The target was the ATP-cone domain of the transcriptional repressor NrdR from Salmonella paratyphi B.

Target sequence: PRVIKSNDVREPFNEDKLRSGMLRALEKRPVSADDVEMALNHIKSQLRATGEREVPSKMIGNLVMEQLKKLDKVAYIRFASVYRSFEDIKD

Starting nanobody, numbered sequentially along the chain: QLQLVESGGGLVQAGGSMRLSCAASGFSSDALMGWHRQAPGKQRELVAKIRRGRTSYDDSVKGRFTISRDNTKNTVYLQMNSLKVEDTAVYYCAALQEDGYLPFEYWGQGTQVTVSS

Structure prediction before any mutation:
Amino acid sequence: PRVIKSNDVREPFNEDKLRSGMLRALEKRPVSADDVEMALNHIKSQLRATGEREVPSKMIGNLVMEQLKKLDKVAYIRFASVYRSFEDIKD
Amino acid sequence: QLQLVESGGGLVQAGGSMRLSCAASGFSSDALMGWHRQAPGKQRELVAKIRRGRTSYDDSVKGRFTISRDNTKNTVYLQMNSLKVEDTAVYYCAALQEDGYLPFEYWGQGTQVTVSS
Repeated sequence: PRVIKSNDVREPFNEDKLRSGMLRALEKRPVSADDVEMALNHIKSQLRATGEREVPSKMIGNLVMEQLKKLDKVAYIRFASVYRSFEDIKD
Repeated sequence: QLQLVESGGGLVQAGGSMRLSCAASGFSSDALMGWHRQAPGKQRELVAKIRRGRTSYDDSVKGRFTISRDNTKNTVYLQMNSLKVEDTAVYYCAALQEDGYLPFEYWGQGTQVTVSS
């Protein structure tokens, strides 16, 4: 699907961008590369299941946060706080 | 390479003014930029933040401090007026920038501000 960014710009969904972001978020955490690939596949499946041709980037961020929660509680807690702060002062 | 480098700290008398600078090499103009401070024995606290020209301040500094950003110089400033001894702290530049559909947090090494009575 295409991603609608907060500035209303559209771009294609980038799987490699998602993978590198997740690997960075889980750097030095006890999470295997296989677990990251499974989580990435779950996100891709959830995006396909929406049936939408376009999705907001916030939806992708939320799906990533859900997977982080399953993969590593420490990473999840860190990014949940940061993610909330990032959204509070947009526009 | 993303890097935040603070400068402009030092010793200043109460009632005085000081401007801190943060060189924000490699950061997008869309990044949320901010200043935090940590006084001796206290937790680090947010002082001010800016994104896309919108600003937010801690109540303790409203009317005295001004955050600004010069995108042509990739630099964030904190203008501090009417300084009080209570403002003494290490001041840190910070950024939140999206990468891989997630926001990541970046910190500078800090600059000391000491306000003498």

All structures and outcomes described here were computed, and none was measured experimentally.

The first mutant combined p.Gly100Asn and p.Phe104Tyr in CDR3 and performed about as well in silico as the starting design, which was retained. Binder Asn100 settled against target Lys17, which glycine had only grazed. Binder Tyr104 kept the ring's contacts with target Arg24 and Phe79 and hydrogen-bonded to the Gly21 backbone, but lost Ala25. The added polarity appeared to bring no net benefit.

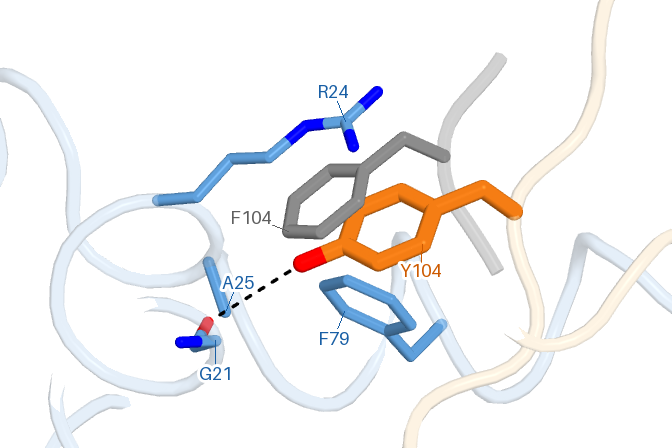
Edit p.Phe104Tyr, with the old side chain in gray, the new one in orange, and target Gly21, Arg24, Ala25 and Phe79 in blue. Each close-up shows one of several predicted models, with close polar atoms joined by dashes; the description keeps to bonds found in a majority of the models.

Together, p.Arg51Thr and p.Ser56Trp in CDR2 and p.Pro103Gly in CDR3 produced a predicted loss and were discarded. Binder Arg51 had rested against target Phe86 and Ile89, and binder Pro103 against target Val82 and Tyr83. Smaller residues may have left this hydrophobic surface poorly covered, but the mutant could not be placed reliably on the target, so its contacts were unknown.

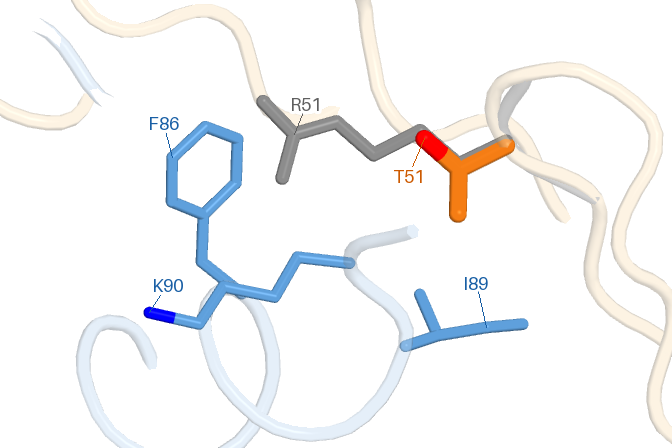
Edit p.Arg51Thr, superimposed on the earlier pose, with target Phe86, Ile89 and Lys90.

With p.Ser56Lys, p.Asp99Glu and p.Pro103Leu, the modelled interface improved greatly, and this mutant became the best design so far. Binder Leu103 lay against target Tyr83 and Phe86 and formed a backbone hydrogen bond to Tyr83. Unlike proline, leucine has a backbone NH to donate, which may have helped, although no edit was tested alone. Binder Glu99 lost the aspartate's salt bridge to target Arg24, and binder Lys56 only brushed target Asp88 and Ile89. Elsewhere, binder Lys49 and Glu98 gained hydrogen bonds to the target backbone at Ser85 and Ser6, respectively.

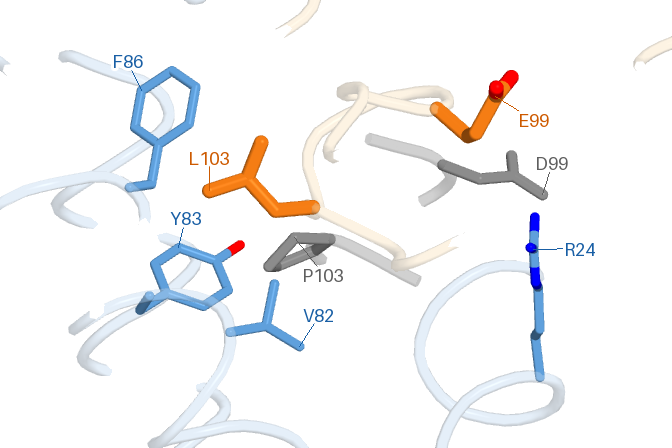
Edits p.Pro103Leu and p.Asp99Glu with target Arg24, Val82, Tyr83 and Phe86.

The CDR3 edit p.Glu98Thr was computed to be strongly unfavorable and was dropped. The glutamate had contacted target Lys5 and Ser6 and hydrogen-bonded to Ser57 and the Ser6 backbone, whereas threonine made no lasting contact. It was probably too short to reach this polar site.

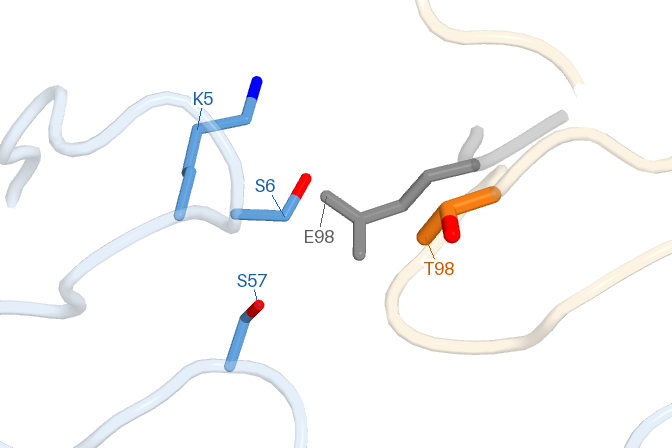
Edit p.Glu98Thr with target Lys5, Ser6 and Ser57.

Predicted affinity decreased with p.Lys49Arg in CDR2, so lysine stayed. Arginine preserved the hydrogen bond to the target Ser85 backbone and added one to its side chain, but gave up the salt bridge to target Asp88 and the contact with Ile89. The placement of the positive charge therefore seemed to matter.

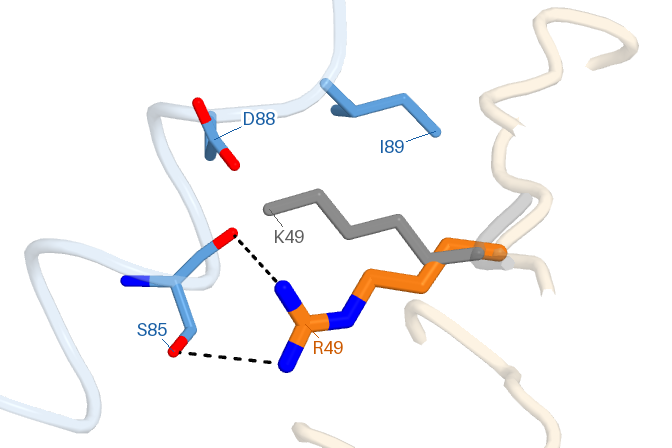
Edit p.Lys49Arg with target Ser85, Asp88 and Ile89.

A mutant carrying p.Asp30Thr, p.Lys49His and p.Arg51Asn underperformed by a wide margin in silico and was set aside. Binder His49 still touched target Ile89 but lacked the lysine's bonds to Ser85 and Asp88, and binder Asn51 lost the arginine's contacts with target Ser6, Phe86 and Ile89. In CDR1, Thr30 met target Asn7 as aspartate had. The shorter, largely neutral CDR2 side chains were thus the likelier cause, though the edits were not separated.

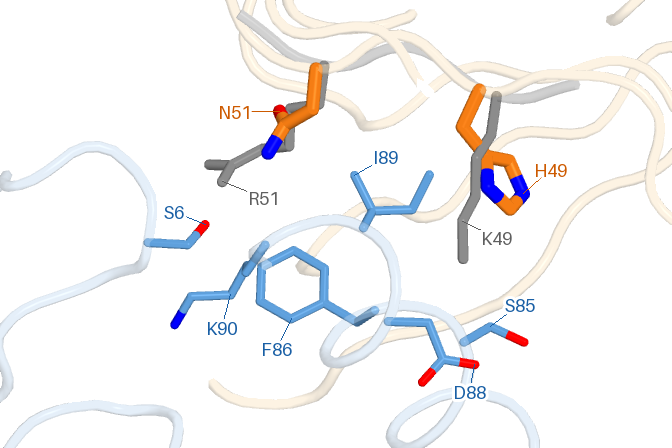
Edits p.Lys49His and p.Arg51Asn with target Ser6, Ser85, Phe86, Asp88 and Ile89.

The CDR1 edit p.Met33Leu gave a predicted gain and was carried forward. Neither side chain made persistent contact with the target, so the contacts did not explain the result. An effect on the nanobody's own packing was one possibility.

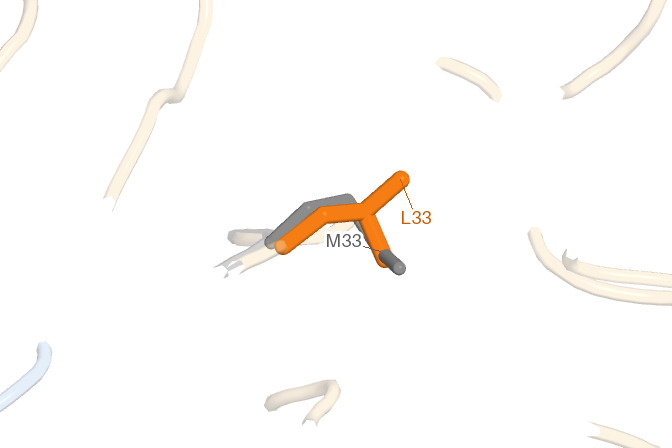
Edit p.Met33Leu, with no target residue near enough to be drawn.

When p.Arg51Gln and p.Lys56Ala were introduced, the modelled interface deteriorated sharply, and neither was kept. Binder Lys56 had by now formed a salt bridge with target Asp88, which alanine exchanged for a nonpolar contact with Ile89. Binder Gln51 lost the arginine's hold on target Phe86 and Ile89. The nanobody also shifted, and its Lys49 no longer hydrogen-bonded to target Ser85, suggesting that one or both of the replaced basic residues had helped to position CDR2.

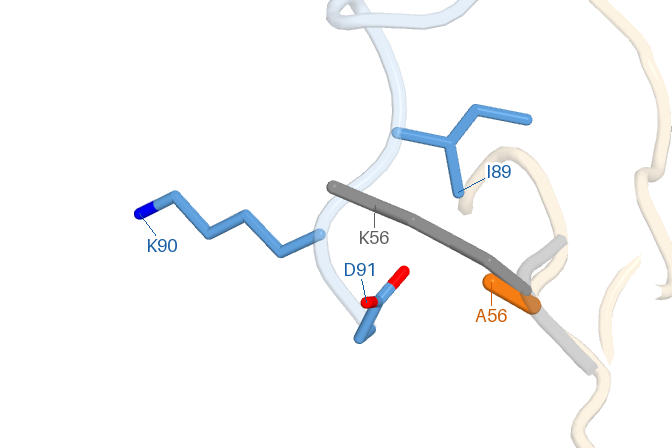
Edit p.Lys56Ala, with the previous binder superimposed on the new pose, beside target Ile89, Lys90 and Asp91.

The pair p.Asp30Leu and p.Phe104Tyr led to a large predicted loss and was rejected. Binder Leu30 lost the aspartate's contact with target Asn7. Binder Phe104 had covered Gly21, Arg24 and Ala25 on a target helix, whereas tyrosine met Arg24 and Phe79. A hydroxyl might fit poorly over such small residues, but the same edit had been tolerated in the first mutant, so any penalty seemed to depend on the surrounding sequence.

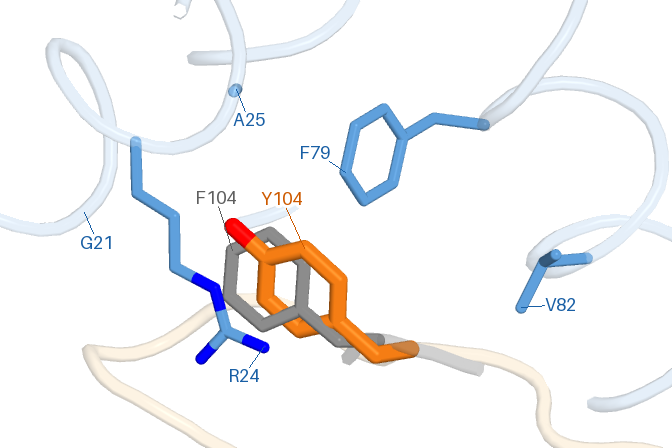
Edit p.Phe104Tyr with target Gly21, Arg24, Ala25, Phe79 and Val82.

Predicted affinity increased with the CDR3 edits p.Leu96Ile and p.Glu105Asp, and both joined the best design so far. Binder Ile96 touched target Val82, Ser85 and Phe86, just as leucine had. Binder Asp105 stayed against target Val82 but lost the glutamate's salt bridge to Arg78. These contacts did not account for the gain, although the beta-branched isoleucine may have steadied the base of the loop.

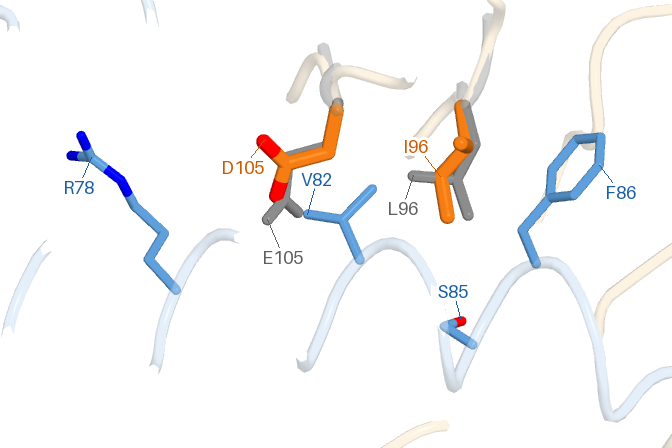
Edits p.Leu96Ile and p.Glu105Asp with target Arg78, Val82, Ser85 and Phe86.

The combination of p.Lys49Ser and p.Leu102Phe was computed to be unfavorable and was not adopted. Serine lost the lysine's bonds to target Ser85 and Asp88. Binder Phe102 remained among target Gly21, Val64 and Phe79 but traded Ile60 for Leu18, while the neighboring binder Tyr101 lost its own contact with target Leu18. Either the missing polar bonds or crowding by the larger ring could have been responsible.

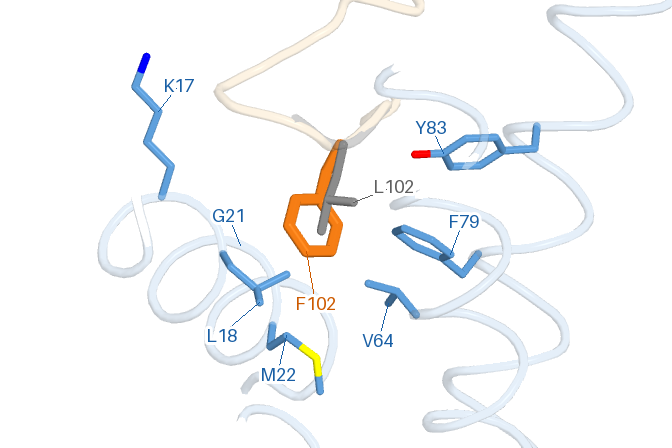
Edit p.Leu102Phe with target residues including Leu18, Gly21, Val64 and Phe79.

With p.Asp30Leu and p.Phe104Asp, predicted affinity was essentially unchanged, and the best design so far stood. Binder Leu30 leaned on target Asn7. Binder Asp104 replaced the ring's contacts along the target helix with a salt bridge to Arg24, and that arginine lost a hydrogen bond to binder Tyr106 but gained one to the binder Glu99 backbone. Charge pairing may have offset the lost nonpolar contact.

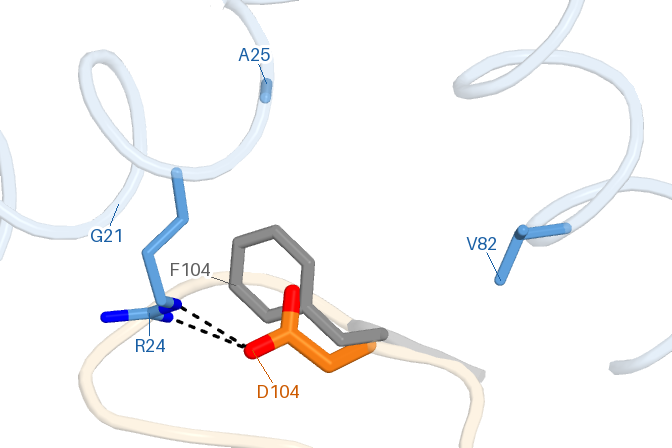
Edit p.Phe104Asp with target Gly21, Arg24, Ala25 and Val82.

After p.Tyr101Ile, p.Leu102Met and p.Asp105Glu, the modelled interface deteriorated markedly, and the edits were discarded. Binder Tyr101 had nestled among target Val3, Phe13, Lys17, Leu18 and Ile60 while hydrogen-bonding to Glu11 and the backbone of Pro12 and Asn14. Isoleucine kept much of the hydrophobic contact but none of those bonds. Binder Met102 exchanged target Ile60 and Val64 for Met22, and binder Glu105 still touched target Val82. Loss of the tyrosine was a plausible main cause, though it was not isolated.

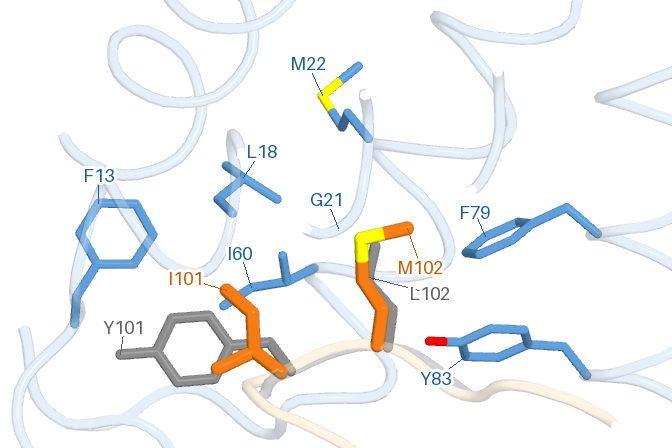
Edits p.Tyr101Ile and p.Leu102Met with target Phe13, Leu18, Gly21, Met22, Ile60 and Phe79.

On its own, p.Glu99Gly caused a large predicted loss, so glutamate was retained. That side chain had only skimmed target Arg24, and glycine made no stable contact. However, the adjacent binder Glu98 left target Lys5 and Ser6 and paired with Lys17 instead. The flexible glycine may have loosened the stretch of CDR3 that held its neighbor in place.

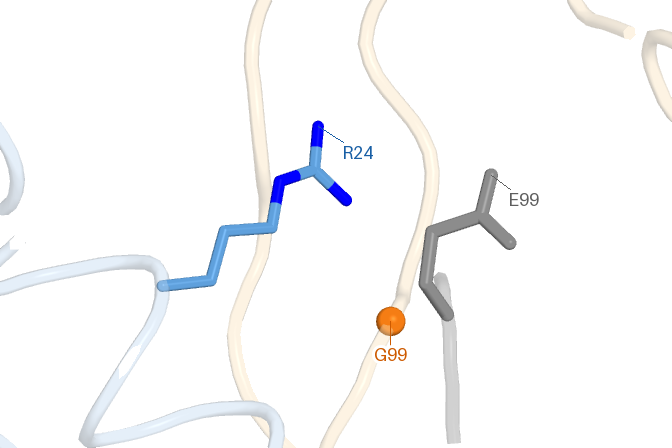
Edit p.Glu99Gly with target Arg24.

The mutant bearing p.Ile96Phe and p.Phe104Asp strongly underperformed in silico and was dropped. Binder Phe96 kept contact with target Val82 and Ser85 but lost Phe86. Binder Asp104 again paired with target Arg24, from which binder Tyr106 disengaged. Because p.Phe104Asp had been tolerated alongside p.Asp30Leu, the bulky ring at binder position 96 was the more likely source of the loss.

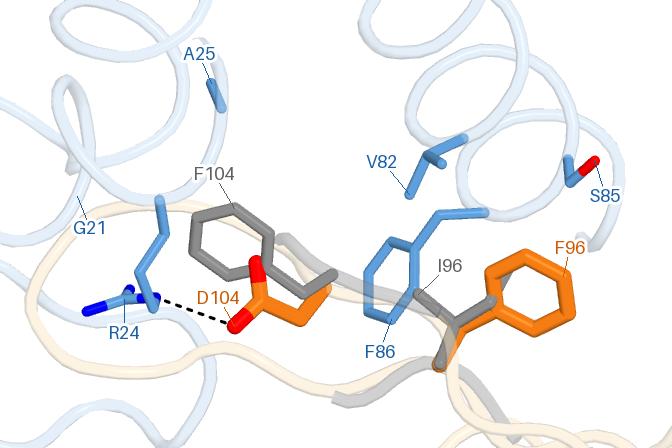
Edits p.Ile96Phe and p.Phe104Asp with target Gly21, Arg24, Ala25, Val82, Ser85 and Phe86.

The CDR2 edit p.Thr55Val was computed to be neutral and was not carried forward. Threonine had made glancing contact with target Ile89, and the similarly sized valine did likewise with Ile89 and Lys90. The hydroxyl apparently contributed little at this edge of the interface.

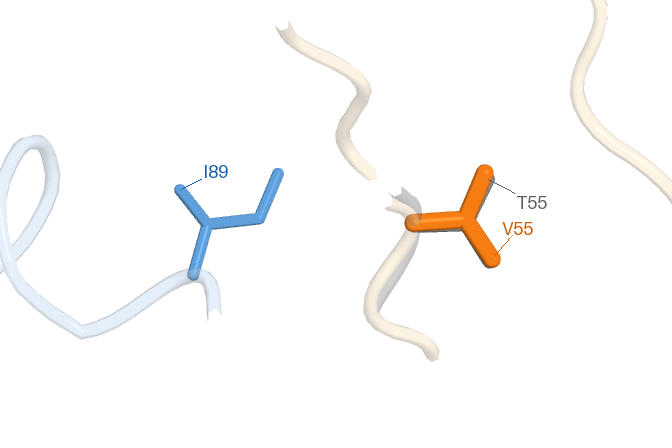
Edit p.Thr55Val with target Ile89.

For p.Arg54Phe, also in CDR2, predicted affinity stayed about level, and arginine remained. Contact moved from target Asp91 to the adjacent Lys90. One peripheral contact seemed to substitute for another, with no clear need for a positive charge at this position.

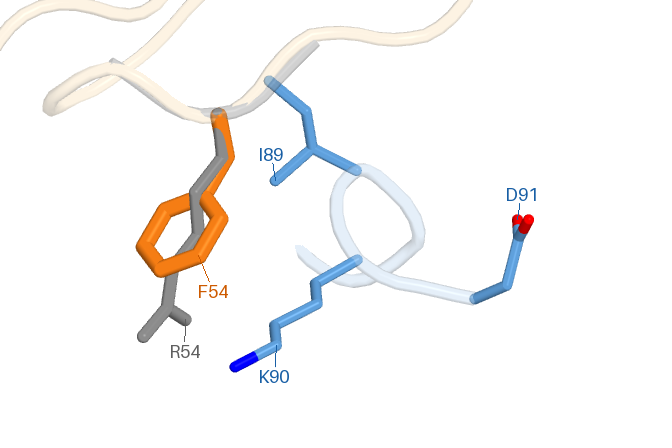
Edit p.Arg54Phe with target Ile89, Lys90 and Asp91.

The best design overall carried p.Met33Leu, p.Ser56Lys, p.Leu96Ile, p.Asp99Glu, p.Pro103Leu and p.Glu105Asp. It far outperformed the starting nanobody in silico, and its interface was predicted with confidence.

Final sequence: QLQLVESGGGLVQAGGSMRLSCAASGFSSDALLGWHRQAPGKQRELVAKIRRGRTKYDDSVKGRFTISRDNTKNTVYLQMNSLKVEDTAVYYCAAIQEEGYLLFDYWGQGTQVTVSS

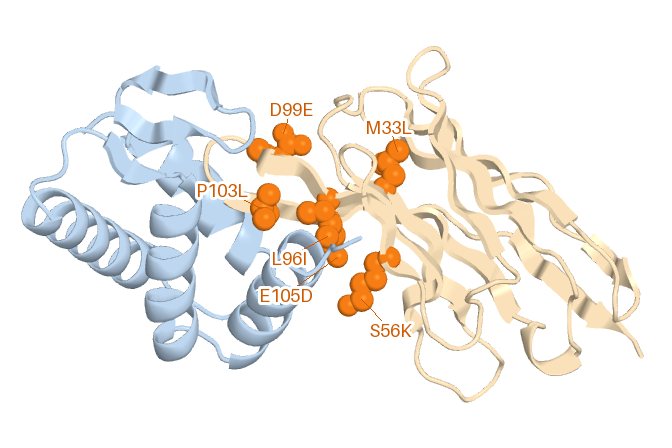
The final complex, with the target in pale blue, the binder in pale orange and side chains that differ from the start as orange spheres.

Overall, the predictions favored a CDR3 with a hydrophobic core and polar anchors. Binder position 101 suited tyrosine, with its ring against target Phe13, Leu18 and Ile60 and hydrogen bonds to Glu11 and the nearby backbone. Aliphatic side chains at binder positions 96, 102 and 103 covered target Val64, Phe79, Val82, Tyr83 and Phe86, while glutamate at binder position 98 reached target Ser6 and Ser57. Binder Phe104 and Tyr106 engaged target Arg24, although aspartate could replace the phenylalanine in one combination. In CDR2, the models preferred long basic residues: binder Lys49 and Lys56 opposite target Asp88, and binder Arg51 against target Phe86. Away from direct contact, they favored leucine over methionine at binder position 33.

The predictions argued against shortening binder Glu98 to threonine, placing glycine at position 99, or replacing Lys49, even with arginine. Less directly, combined edits disfavored smaller residues at binder position 51, aromatic rings at 96 or 102, and removal of Tyr101. Binder positions 54 and 55 tolerated the hydrophobic replacements tried, without predicted benefit.